An arginine stands out among the hydrophobic strand residues of this site on the target, a cyclase. The starting design, a 67-residue minibinder, pairs a short strand with the target's strand there and lays two helices across the neighbouring surface.

Target sequence: MDKEFSIENILTKGKIFDISNIKASEVNVEDLDLSSIQQNDFVIFHSGILKKYGYGTKEYFSTYIELSDKLIDYLIDKKVSFIGVDMAGIKKPENHPRADQYCADSGIFIIENLSNLDLLLGEMTSNFFTVYTFPVNMSGFSGLPCRVIAEV

Starting binder sequence: QSPDDFKEFLLSDPPKQSQEEVKAIFRREARIAIGVINNQLENNPSLSEAQRARRIDLVEIFEERLQ

Here is the predicted structure of the unmutated complex.
């Protein structure tokens, strides 16, 4: 498909779900109130893992909570634009590439390694915010990094 | 609605500590986005009416945010 950044995704409504207190290895649909999710949302799950262990550490790559298949299918059905996490992926390492491809085949981009989610949560006054997703040095490239700015 | 009333958080990189630093990054990216969008509006005949309307709206939003 088109390798250039899509202007349609540059401005989205953000929704964030705090999963840092879930003690299971998996987040299920029943664990969350997902009623606010709409088409084209940037949906973020805050685990606390990146803040606790730091990016690139052994602990960061060995600690995870997965998004369940039912939760992923729910987001696909809602036609969200992005799934964002403060983890190295939405599944544990052996399942991570397949899950990313599954979402991509449905038009959903996974944004990993998000930071500052605790700060964002601490400043929110409503259940949504604005997210700007800017391509970095964009000119016809696929898979280029994006600069993501949340605004409350 | 004033740009000074928003709090902004850079999520994709290690923390930038000050609102002033994040707002500077936003302003630079918004200006680049405006340039890209205007070039598409002027030079891409394949844009649908809905795609054109969205791009015009985005430019207005960014220009208002840069005031």
């Amino acid at each position: 498909m088109d390798k250039e950044f899509s202007i349609e995704n540059i401005l989205t409504k953000g929704k964030i779900f705090d999963i840092s207190n879930i003690k299971a290895s998996e987040v299920n649909v029943e664990d969350l109130d997902l009623s606010s999710i709409q088409q084209n949302d940037f949906v973020i799950f805050h685990s606390g893992i990146l803040k606790k262990y730091g990016y690139g550490t052994k602990e960061y790559f060995s600690t995870y909570i997965e998004l369940s298949d039912k939760l992923i299918d729910y987001l696909i059905d809602k036609k969200v634009s992005f799934i964002g996490v403060d983890m190295a992926g939405i599944k544990k390492p052996e399942n991570h590439p397949r899950a990313d491809q599954y979402c991509a085949d449905s038009g959903i981009f996974i944004i990993e390694n998000l930071s500052n989610l605790d700060l964002l949560l601490g400043e929110m006054t409503s259940n949504f915010f604005t997210v700007y997703t800017f391509p970095v040095n964009m000119s016809g490239f696929s898979g280029l990094p994006c600069r993501v700015i949340a605004e409350v | 609605q004033s740009p000074d009333d928003f709090k902004e958080f850079l999520l994709s990189d290690p923390p930038k500590q000050s609102q002033e630093e994040v707002k500077a990054i936003f302003r630079r990216e918004a200006r680049i986005a405006i340039g890209v969008i205007n070039n598409q509006l002027e030079n891409n005949p394949s844009l649908s009416e809905a795609q054109r309307a969205r791009r015009i709206d985005l430019v207005e939003i960014f220009e208002e945010r840069l005031q």

Every structure and outcome here comes from computed predictions of the interface, not from measurement. Each step edits the parent, the best design so far.

The first step is P15N, at a binder loop proline that only grazes target Asn116. Predicted affinity increases greatly, and this variant becomes the parent. Asn15 makes just as little contact, but nearby binder Asp13 gains a backbone hydrogen bond to Asn116. Removing proline's constraint may let the loop settle against the target.

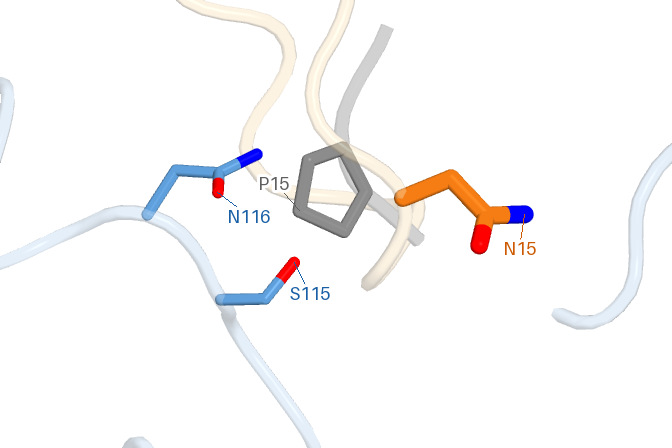
P15N, with the old side chain in gray, the new one in orange, and target Ser115 and Asn116 in blue. These views use one predicted model apiece and draw its polar contacts as dashes; the text counts only contacts that most of the models share.

E29Y replaces a glutamate in the binder's first helix that rests on target Phe134 and forms a salt bridge with target Arg147. The ranking is about the same, so the parent stays. Tyrosine touches both residues without the bridge, suggesting that packing can stand in for the charge pair.

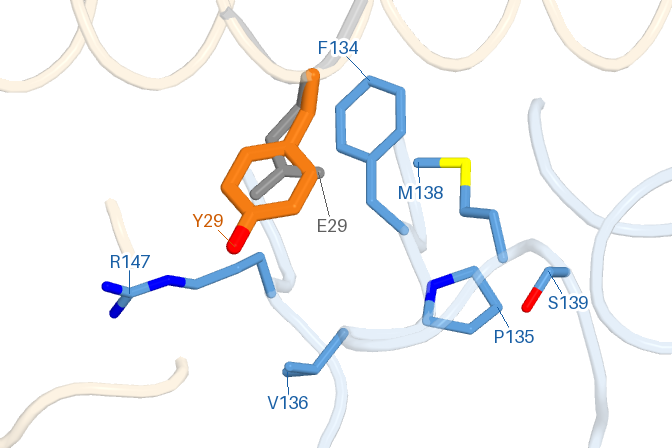
E29Y beside target Phe134, Met138 and Arg147.

In the binder's second helix, F62E changes a ring that lies against target Ile10, Tyr132 and Phe134. The modelled interaction gets much weaker, and the edit is dropped. The binder shifts, with Glu62 touching target Leu11 and hydrogen bonding to target Thr130 and Tyr132. These bonds probably cannot repay the lost hydrophobic packing and a negative charge placed near target Glu151.

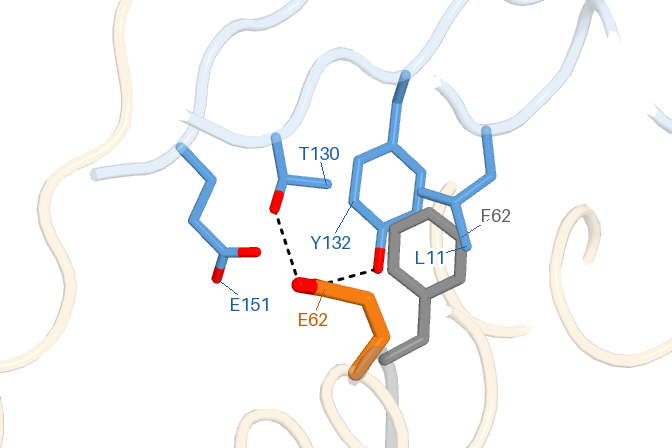
F62E, with the old binder overlaid on the new pose, near target Leu11, Thr130, Tyr132 and Glu151.

The next step pairs F62L, at that same ring, with R55Y, at a second-helix arginine that touches target Ile7 and bridges to target Glu8. Predicted affinity is essentially unchanged, and neither edit is kept. Tyr55 lies against both residues without the salt bridge, while Leu62 reaches only target Tyr132. A smaller nonpolar residue may suffice at 62, though the edits could offset each other.

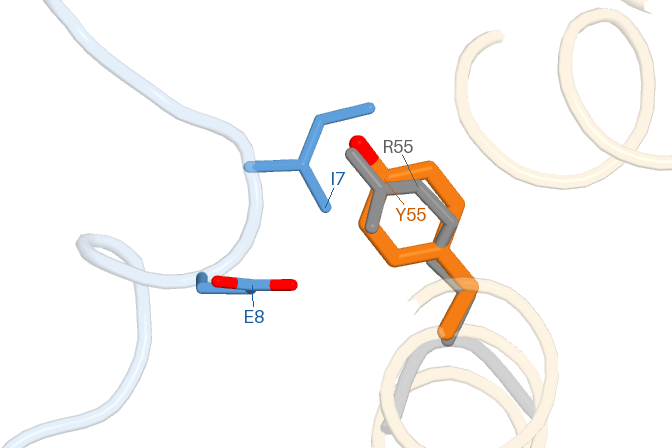
R55Y beside target Ile7 and Glu8.

K7L and I32L alter a binder strand lysine that forms a salt bridge with target Glu123 and a first-helix isoleucine that touches target Met138. The variant ranks about level with the parent, which is retained. Leu32 has no lasting contact, while Leu7 meets target Glu123 and Val152 and keeps the backbone hydrogen bond to Val152. Strand pairing may matter more here than charge.

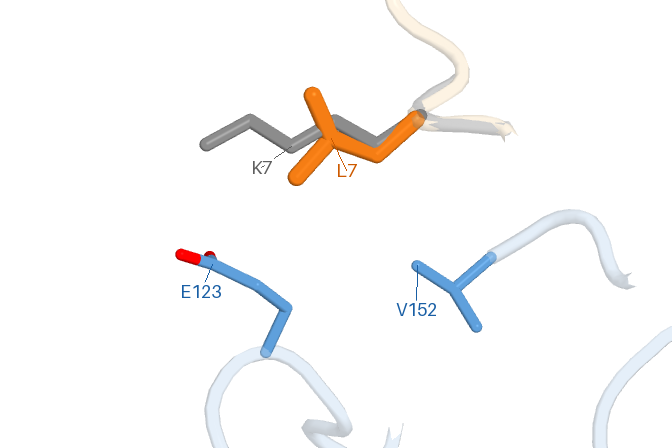
K7L with target Glu123 and Val152.

S12K comes with R28L. Binder loop residue Ser12 fits against target Leu144, Arg147 and Val148 and hydrogen bonds to the Val148 backbone; binder Arg28, in the first helix, sits near the like-charged Arg147. Predicted affinity decreases, and both edits are discarded. Lys12 lies against target Ile111, Leu114 and Val148 without that bond, and Leu28 makes no consistent contact. Losing the snug serine is a plausible cause, but this step does not separate the edits.

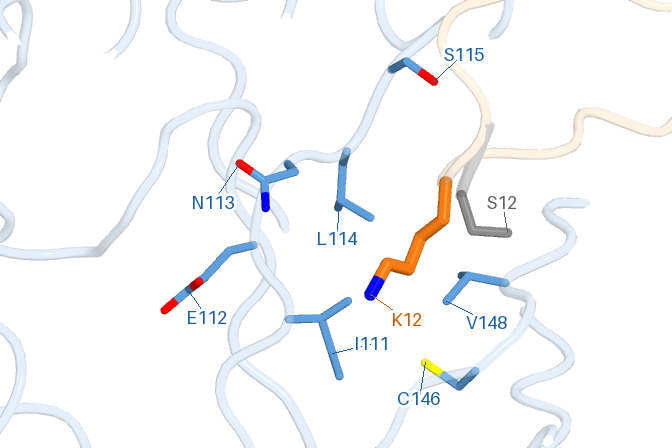
S12K among target Ile111, Leu114 and Val148.

F62Y adds a hydroxyl to the binder ring that covers target Ile10, Tyr132 and Phe134. The design ranks lower, so phenylalanine stays. Tyrosine touches the same residues, leaving no lost contact to blame. A cost for burying polar groups would fit the glutamate and leucine results as well.

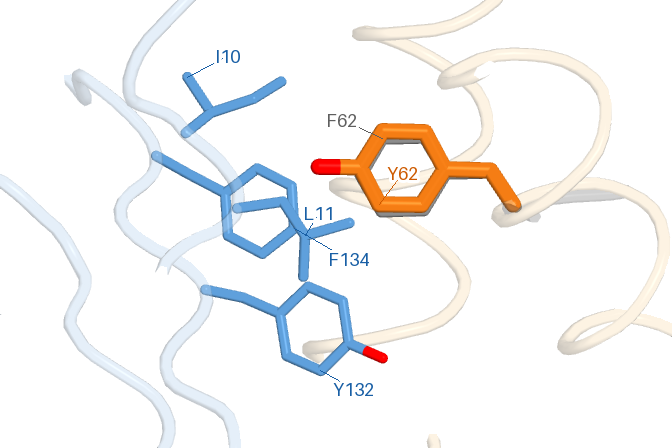
F62Y against target Ile10, Leu11, Tyr132 and Phe134.

I37F and L58M edit both binder helices, where Ile37 touches target Ile7 and Leu58 touches target Ile7, Ile10 and Leu11. Together they weaken the modelled interaction and are set aside. Phe37 extends to Ile10, while Met58 loses Ile7. This patch may prefer the original branched shapes, although either edit could be responsible.

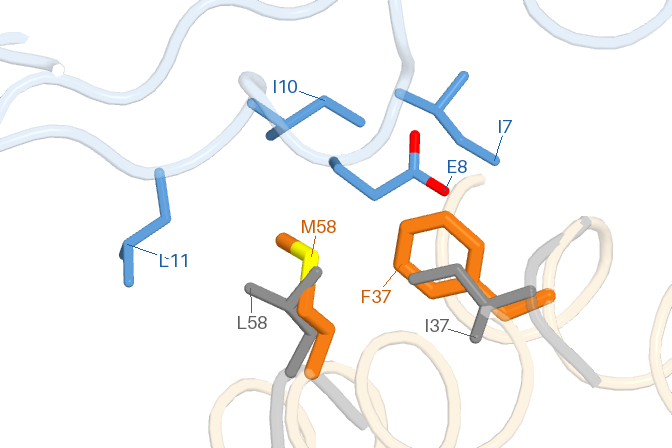
L58M and I37F near target Ile7, Glu8, Ile10 and Leu11.

R28E reverses the charge of the binder arginine near target Arg147. Predicted affinity hardly moves, and the parent stands. Glu28 only brushes Arg147, against which binder Ile25 now packs. Position 28 seems peripheral, which points toward S12K as the cause of the earlier decrease.

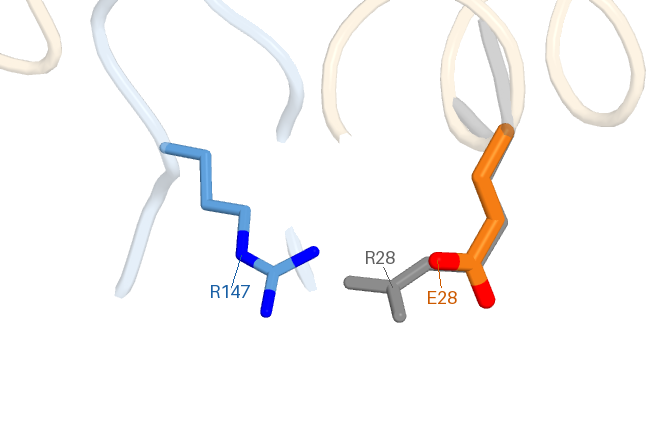
R28E beside target Arg147.

K16E changes a binder loop lysine resting on target Leu119, while R55Y again replaces the arginine by target Ile7 and Glu8. The modelled interaction holds steady, and neither edit is adopted. Glu16 still touches Leu119, Tyr55 meets Ile7 and Glu8, and binder Gln51 gains a hydrogen bond to Glu8, perhaps making up for the lost salt bridge.

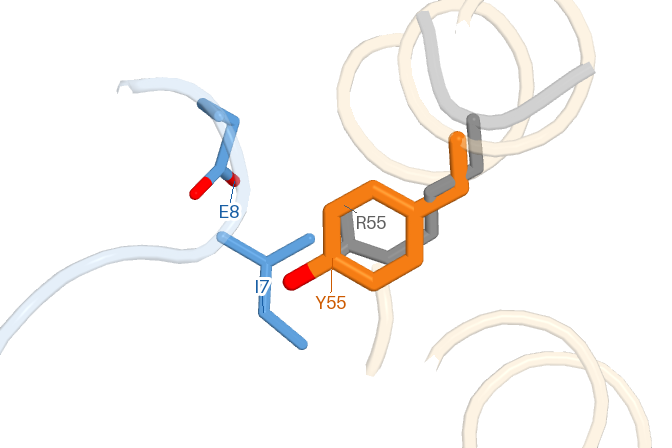
R55Y with target Ile7 and Glu8.

D5E and I61M involve a binder loop aspartate that grazes target Val152 and a second-helix isoleucine against target Leu11. With no real change in rank, the parent remains. Glu5 has no stable contact, and Met61 moves to target Tyr132, possibly an even trade in packing.

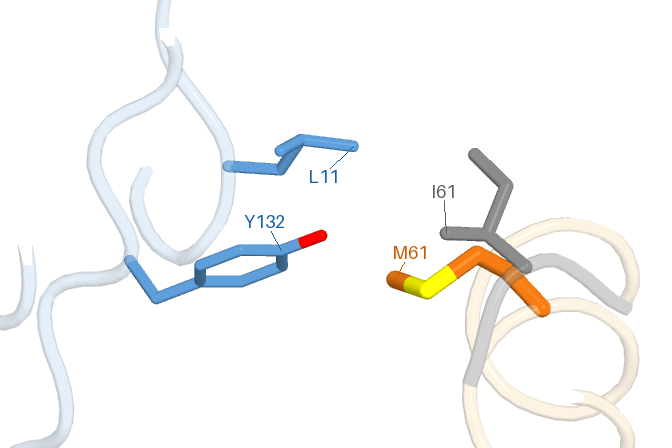
I61M near target Leu11 and Tyr132.

F26L shrinks a residue in the binder's first helix that sits on target Tyr132, Phe134 and Ile149. Predicted affinity stays about the same, and the edit is not kept. Leucine reaches the same residues, so an aromatic ring appears unnecessary.

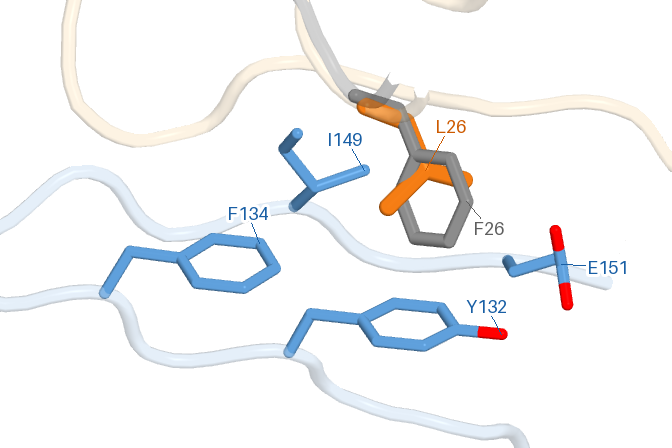
F26L against target Tyr132, Phe134 and Ile149.

E8K is combined with A33V. Binder strand residue Glu8 touches target Ile149 and the like-charged Glu151, while binder Ala33, in the first helix, skims target Ile10, Phe134 and Met138. The pair ranks much like the parent and is left behind. Lys8 forms a salt bridge with Glu151 and Val33 packs against Ile10 and Phe134, but binder Leu58 loses Ile10, which may cancel any benefit.

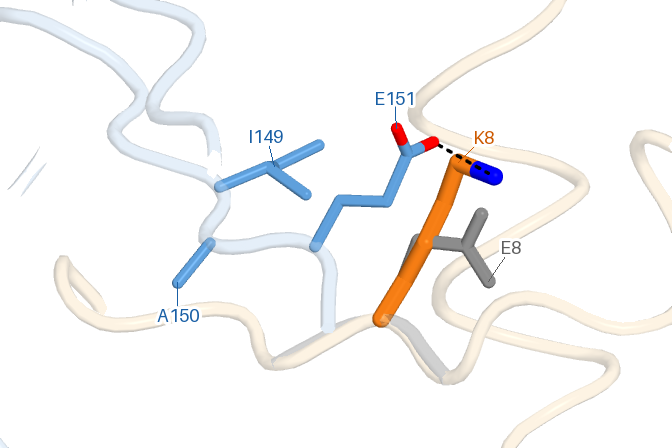
E8K beside target Ile149, Ala150 and Glu151.

N15S and R28V replace the binder asparagine that grazes target Asn116 and the binder arginine near target Arg147. The modelled interaction is about as strong as before, so the parent stays. Ser15 also just brushes Asn116, and Val28 has no persistent contact. This fits the idea that leaving proline behind matters more than having asparagine.

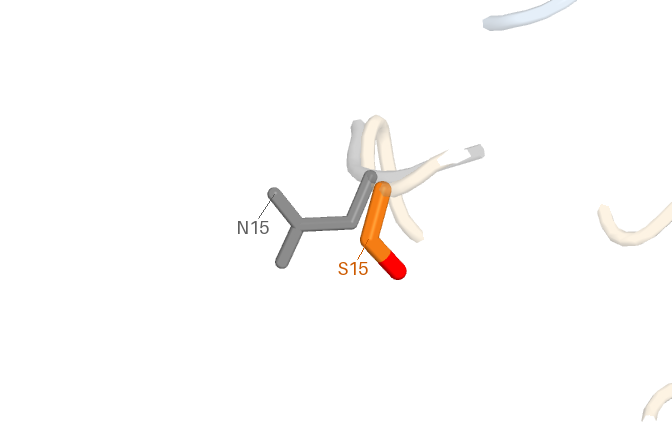
N15S, with no target residue close enough to be drawn.

P3I and E8V change a binder loop proline with no regular contact and the strand glutamate against target Ile149 and Glu151. Predicted affinity increases, and both edits enter the parent. Ile3 packs against Glu151, as does binder Arg65, while Val8 touches the target only lightly. Binder Phe9 gains target Val152, and binder Phe26 loses Ile149. Added packing and reduced repulsion may both help, but neither edit is isolated, and removing that repulsion brings no net gain in the E8K pair.

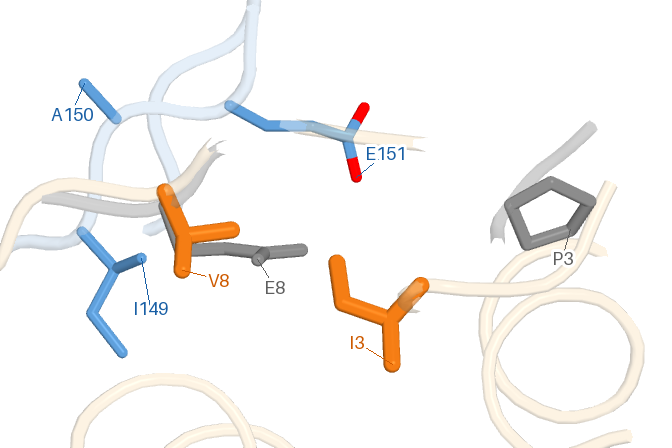
E8V and P3I near target Ile149, Ala150 and Glu151.

On this new parent, F26L replaces a ring that now touches target Tyr132 and Phe134. The rank is again little changed, and phenylalanine is retained. Leu26 keeps those contacts and adds target Ile149, while binder Ile3 loses target Glu151. Either hydrophobic side chain seems to serve.

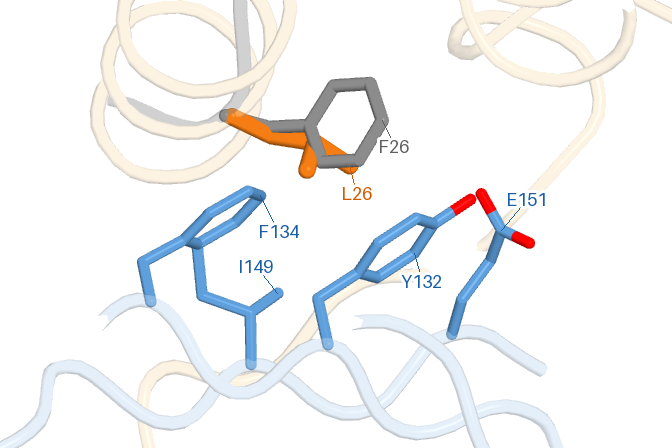
F26L with target Tyr132, Phe134, Ile149 and Glu151.

The best design overall carries P3I, E8V and P15N. It ranks far higher than the start, and its interface is predicted with confidence.

Final binder sequence: QSIDDFKVFLLSDPNKQSQEEVKAIFRREARIAIGVINNQLENNPSLSEAQRARRIDLVEIFEERLQ

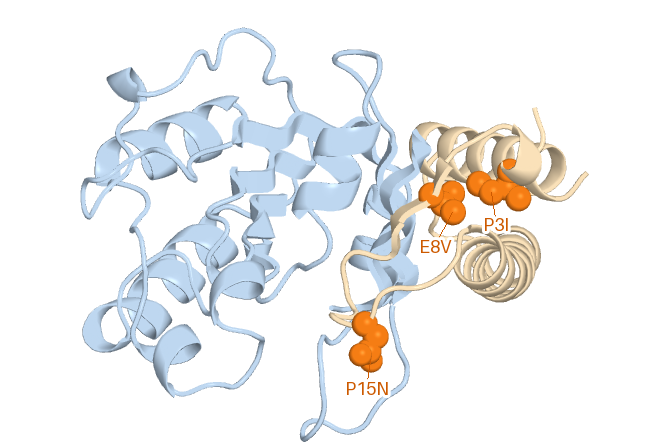
The final complex, with the target in pale blue, the binder in pale orange, and side chains that differ from the start as orange spheres.

The predictions favor a binder whose residues 7 to 13 make backbone hydrogen bonds along target Val148, Ala150 and Val152 and to target Ser115 and Asn116. Binder Phe9 and Leu11 supply hydrophobic packing there, though neither is varied. The preferred binder loop has a small hydrogen-bonding serine at 12 and asparagine or serine at 15, and Ile3 and Val8 are favored as a pair near target Glu151.

On the binder helices, the predictions favor nonpolar side chains: phenylalanine or leucine at 26, phenylalanine or possibly leucine at 62, and branched Ile37 and Leu58 against target Ile7. The salt bridges from binder positions 7, 29 and 55 appear replaceable. The choices to avoid are proline at 15, a polar or charged group at 62, Phe37 together with Met58, and probably a long, charged side chain at 12.